Target, a MerR family transcriptional regulator from Actinomycetota: MRIGELAELTGTTPRTLRYYEEVGLLGSAERRAQGTHRTYTQADVDRVREVIRLRDLLGLSLDQLSQLLEAESARAELRREYRASDDPHRRRQILERGLEHLETQLELVRSRREEIEQLEGELVARRHAVLHELAELGR

Starting binder, a nanobody (VHH): QVQLAESGGGLVQPGGSLRLSCSASGGDGVIDTMGWYRQAPGKQRELVASIELFLLSDTNYADSVKGRFTISRDNVEKRVYLEMNNLKPEDTAVYYCNAEENFKDYWGQGTQVTVSS

Backbone model:
């Protein structure tokens, strides 16, 4: 399928999809041009839908989302290597590497949580000020 | 430990279609991957398709089934499906659901798929 059909199937635009490709969120190296045109598969539809869902859910920047998803891909590969190995030393190394990726992912998510908590604190302070003024007017 | 329940196998003619289903229940660990393996008589168990369940839904397929089989997941339940189209006699095997829970592989009982004219 062409980028226009991909955009329609995923509820986005060709401009948005090109931007996602530019920043590395689509990640497909298997796309082959037929002649001078790019073509896409069902796997690309599924990937774009996942990216959009996660962007909306997490509220991360595109750079942060790319880092989160890249770490998850690395964790998935490490889990496959763990299942294929029976060497305890190699298994320990794999678990340690996986933990590093998890800590990166946790830092990204915690940073977003801290931003939301800061905004909540600002809103609470403003609510307090309004309530105080209401009490003063009712005196 | 996770318990896996498979369904959807059977007998079908070449070129036909089947849909396998597998549900995971009873475990208290983290399940990051589910999928399907198959084993024909006298052969080793081989990967057919797998899908990631956390943050991404990346899939892997054996070369022999690419373009014919599609793995998918339920967004709410720990359940996966294998849509098998354009079935061939060489797809005949026992199909096993697999889940990775806390770095360990767990297996269903298997369901027979037979493709014969």

The site is largely helical and rich in charged residues. The nanobody's CDR2 loop lies against target R47, E50, L68, L69 and E72, while CDR3 meets target R79, Y82, R83 and L95. CDR1 and binder E52 also reach target R79. Numbering is sequential along each chain and follows no antibody scheme.

All structures and binding outcomes are computational estimates, and none has been measured. Each design is made from, and compared with, the best one so far, called the template.

## Design 1: L55Y/S57G

Binder L55 rests against target L68 and E72, and binder S57 hydrogen-bonds to target E50 through its backbone and side chain. With L55Y/S57G, predicted binding is greatly reduced. The complex cannot be modelled reliably, so contacts offer no explanation.

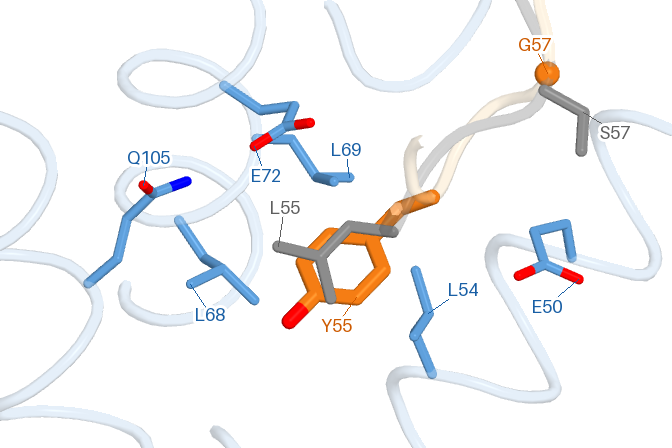
L55Y/S57G near target E50, L68 and E72, with old side chains in gray, new ones in orange and target residues in blue. In every panel, a dashed line is a polar contact in that particular model; the text counts only contacts that most of the models share.

## Design 2: L55A/S57G

L55A/S57G alters the same contacts with target L68, E72 and E50. Predicted affinity is far lower, again without a reliable binding geometry. The shared glycine may loosen CDR2, but the loss of leucine could equally be responsible.

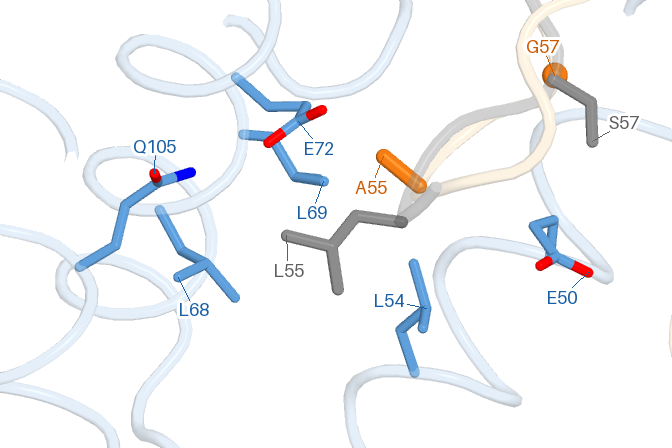
L55A/S57G beside target E50, L68 and E72.

## Design 3: L56M/S57Y

L56M/S57Y replaces the leucine touching target L69 and E72 and the serine bonded to target E50. The modelled interface improves, and this design becomes the template. M56 additionally reaches target R47 and S73, while Y57 lies against target D46, R47 and E50. Broader packing plausibly outweighs the lost hydrogen bonds, though neither substitution is tested alone.

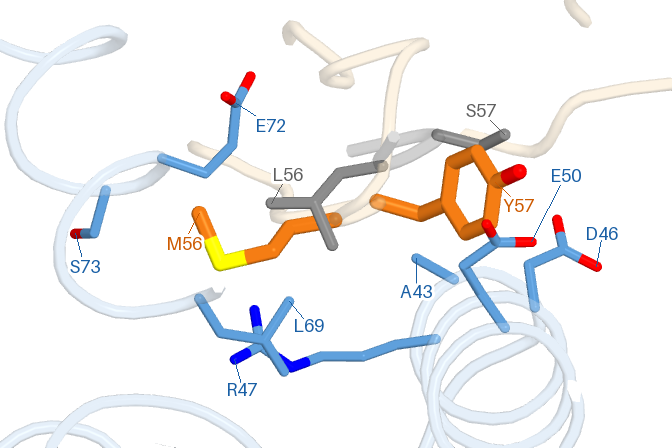
L56M/S57Y among target D46, R47, E50, L69, E72 and S73.

## Design 4: F54L/F103M

Binder F54 contacts target E72, and binder F103 sits against target R79, Y82 and L95. F54L/F103M is a poorer predicted binder. L54 only grazes target E72 and R75, whereas M103 keeps the same partners. Flat aromatic faces may fit better at one or both positions.

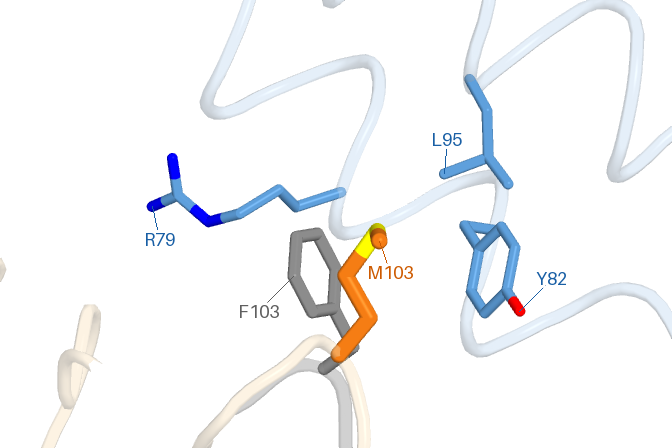
F103M with target R79, Y82 and L95.

## Design 5: L55I/D105V

In the template, L55 touches target L54, L69 and E72, and D105 forms a salt bridge with target R83. L55I/D105V lowers predicted affinity. I55 retains its neighbours, but V105 meets R83 without pairing with its charge, and binder E100 loses its bridge to target R79. Weaker charge complementarity is a likely cause.

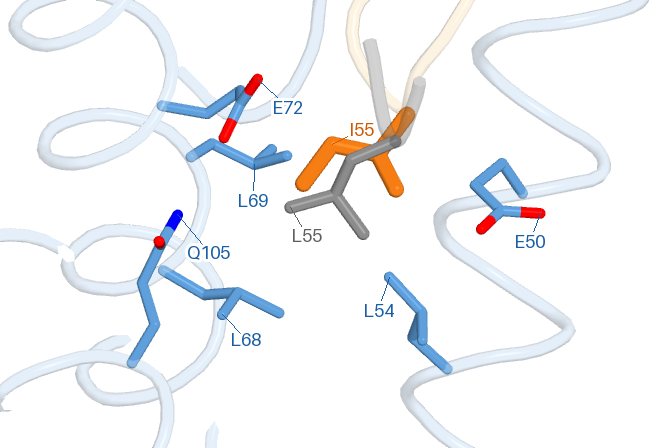
L55I beside target L54, L69 and E72.

## Design 6: T33S/F103Y

T33S/F103Y changes the threonine hydrogen-bonded to target R79 and the ring contacting target R79, Y82 and L95. Predicted binding is improved, and both substitutions enter the template. S33 has little contact with R79, while Y103 preserves the ring's contacts. A hydroxyl may suit this partly polar patch, but the contacts do not explain the gain.

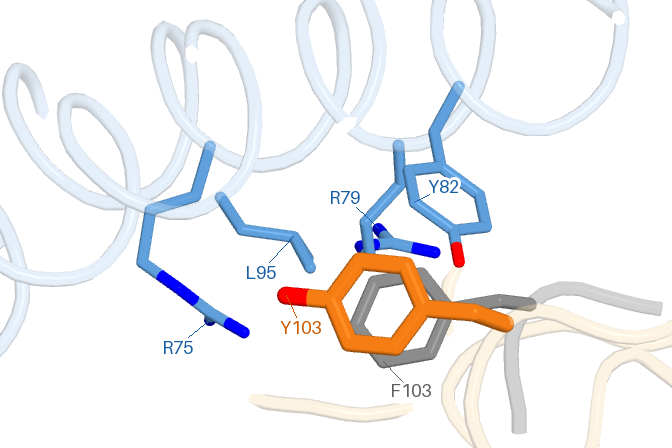
F103Y with target R75, R79, Y82 and L95.

## Design 7: F54V/Y103N

F54V/Y103N replaces the ring against target E72 and the ring against target R79, Y82 and L95. The modelled interface deteriorates sharply. V54 scarcely reaches E72, and N103 retains only Y82. The smaller side chains probably leave too much of the site uncovered.

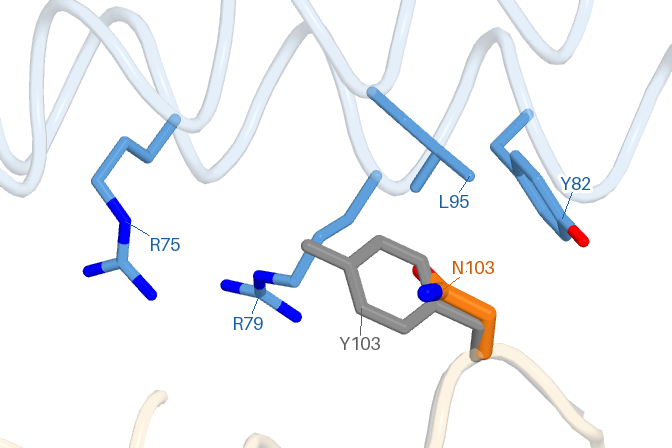
Y103N beside target R79, Y82 and L95.

## Design 8: D32K/S33Q

Binder D32 lies near target E72 and against target R79, which binder S33 only brushes. D32K/S33Q is a much poorer predicted binder. Q33 gains a hydrogen bond to target R83, but K32 brings positive charge close to target R75 and R79. Repulsion probably dominates.

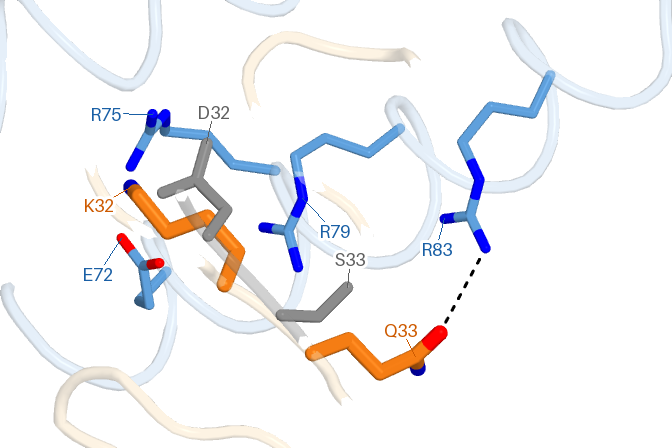
D32K/S33Q with target E72, R75, R79 and R83.

## Design 9: E52Y/D58Y

Binder E52 and D58 form salt bridges with target R79 and R47, respectively. With E52Y/D58Y, predicted binding is reduced. Y52 touches target A76 and hydrogen-bonds to target R80, while Y58 finds no lasting partner. The new contacts apparently do not compensate, although the lost bridges need not matter equally.

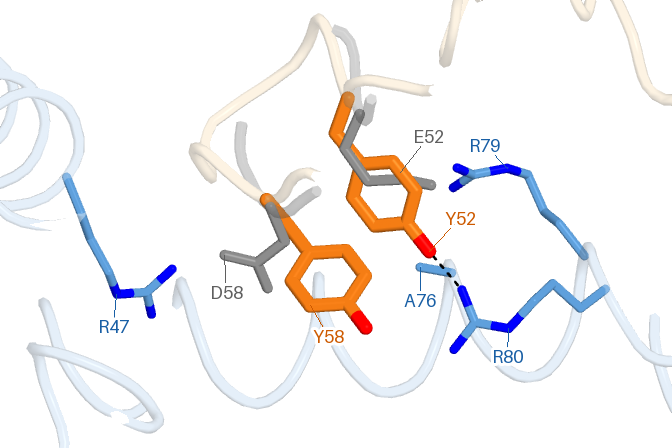
E52Y/D58Y near target R47, A76, R79 and R80.

## Design 10: S33G/D105P

S33G/D105P changes the serine at the edge of target R79 and the aspartate paired with target R83. Predicted affinity is lower. G33 and P105 make only marginal contact with those arginines. The missing salt bridge may be responsible, as may altered backbone flexibility.

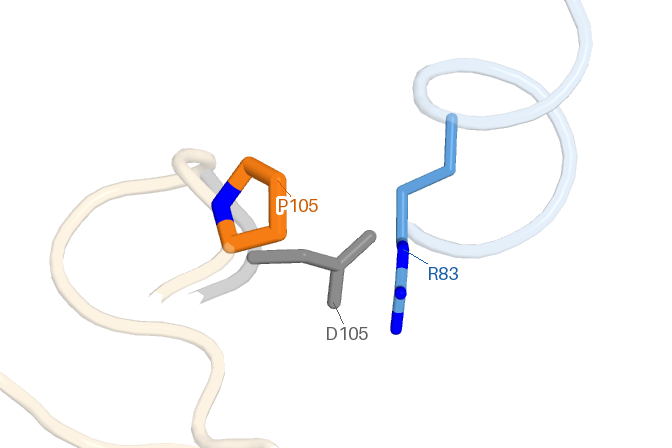
D105P beside target R83.

## Design 11: E52D/D105N

E52D/D105N shortens the acid paired with target R79 and neutralizes the one paired with target R83. The modelled interface deteriorates. D52 makes no persistent contact, and N105 holds R83 by a hydrogen bond. This suggests that reach at position 52, charge at position 105, or both are important.

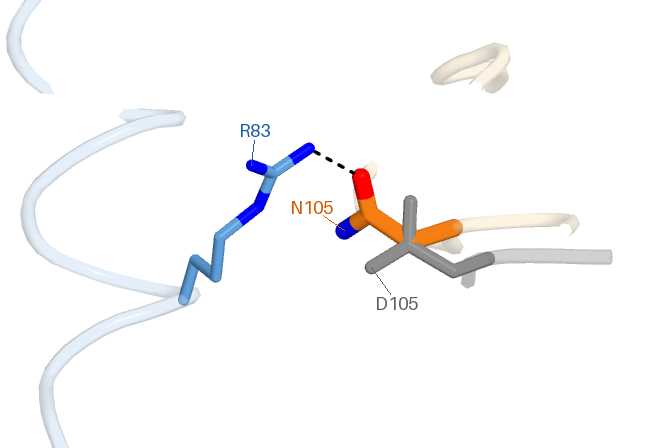
D105N with target R83.

## Design 12: E100T/Y103L

Binder E100 forms salt bridges with target R79 and R83, and binder Y103 covers target R79, Y82 and L95. Predicted affinity is much lower for E100T/Y103L. T100 hardly reaches R83, and L103 loses L95. Losses of charge pairing and aromatic packing probably combine.

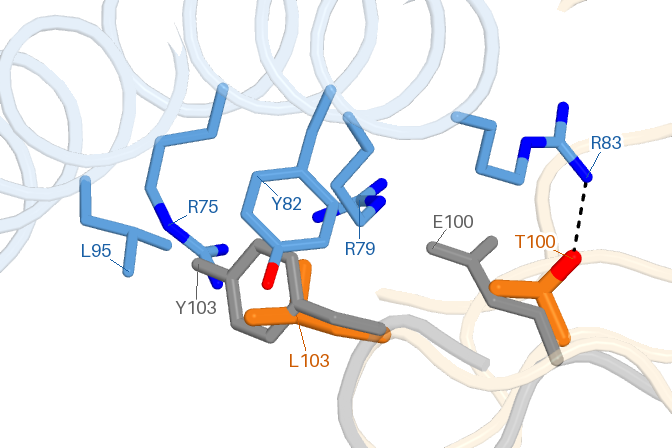
E100T/Y103L among target R79, Y82, R83 and L95.

## Design 13: F54N/Y103W

F54N/Y103W exchanges the phenylalanine on target E72 and the tyrosine on target R79, Y82 and L95. Predicted binding is strongly reduced. N54 hydrogen-bonds to E72 and W103 keeps the tyrosine's partners, but the nanobody shifts and its M56 leaves target E72 and S73. Either the bulkier indole or the missing phenyl ring could disturb the fit.

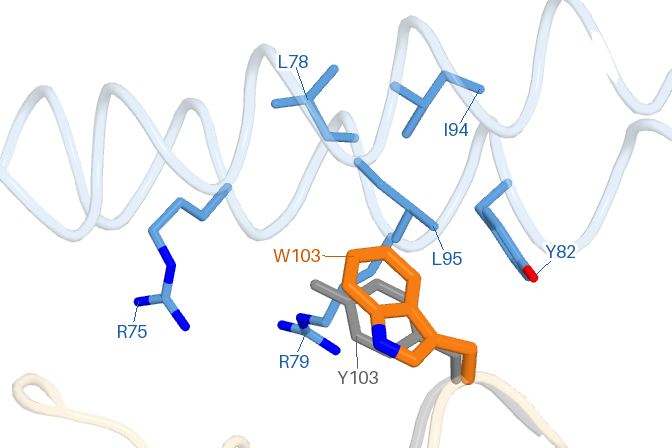
Y103W with target L78, R79, Y82, I94 and L95.

## Design 14: M56V/D58T

In the current template, M56 touches target E72 and S73, and D58 pairs with target R47. M56V/D58T is a better predicted binder and becomes the template. V56 contacts target R47, L69 and E72 and makes a backbone hydrogen bond to R47, which T58 only skims. Compact, branched valine may seat the loop better, though its contribution is not isolated. The salt bridge from position 58 appears dispensable here.

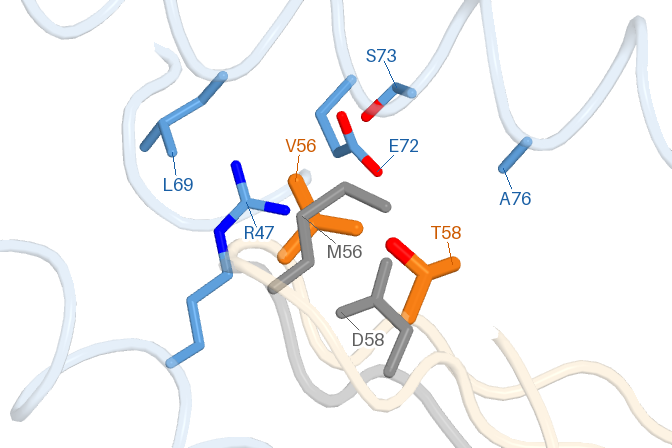
M56V/D58T near target R47, L69, E72 and S73.

## Design 15: L55M/Y57R

Binder L55 sits among target E50, L54 and E72, and binder Y57 lies on target D46 and E50. With L55M/Y57R, the modelled interface deteriorates markedly. M55 touches target L54, L68 and E72 and forms a backbone hydrogen bond to target R53. R57 gains a salt bridge to E50 but loses D46 and approaches the positive R53. Repulsion and lost ring packing may outweigh the new bridge.

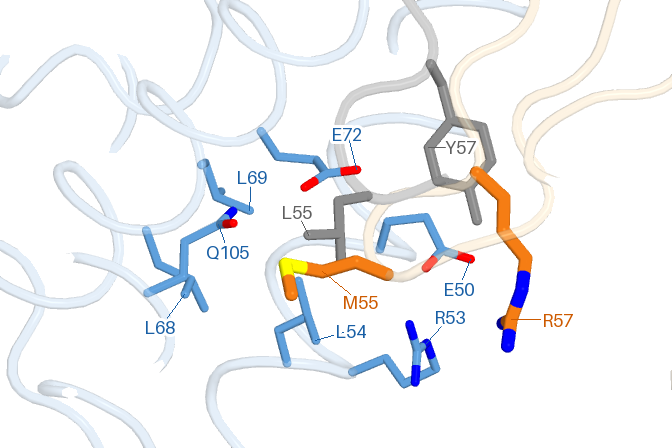
L55M/Y57R with target E50, R53, L54, L68 and E72.

## Final design

Design 14 is the best overall. It carries T33S/L56V/S57Y/D58T/F103Y relative to the starting nanobody, its predicted affinity is far higher, and its interface is modelled with confidence.

Final sequence: QVQLAESGGGLVQPGGSLRLSCSASGGDGVIDSMGWYRQAPGKQRELVASIELFLVYTTNYADSVKGRFTISRDNVEKRVYLEMNNLKPEDTAVYYCNAEENYKDYWGQGTQVTVSS

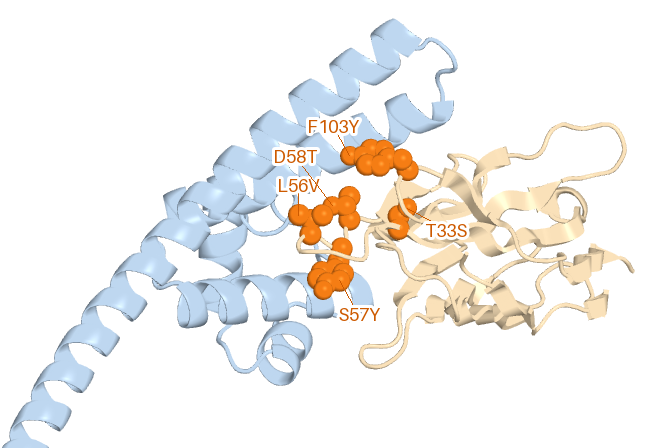
The final complex, with the target in pale blue, the binder in pale orange and side chains that differ from the start as orange spheres.

## What the target wants

Around target R79 and R83, the predictions favor acidic side chains at binder positions 32, 52, 100 and 105, with the reach of glutamate at 52. Binder position 103 is best served by a single aromatic ring against target R79, Y82 and L95, with tyrosine in the best design.

In CDR2, the predictions favor close packing even against charged target residues: F54 on target E72, L55 by target L54, V56 against target R47 and L69, and Y57 across target D46 and E50. Small polar residues are tolerated at binder positions 33 and 58.

Because substitutions come in pairs, preferences at single positions remain inferences. On that basis, the changes to avoid in the binder are positive charge at 32 or 57, glycine at 57, replacement of L55, loss of the rings at 54 and 103, tryptophan at 103, and removal of the acids facing target R79 and R83.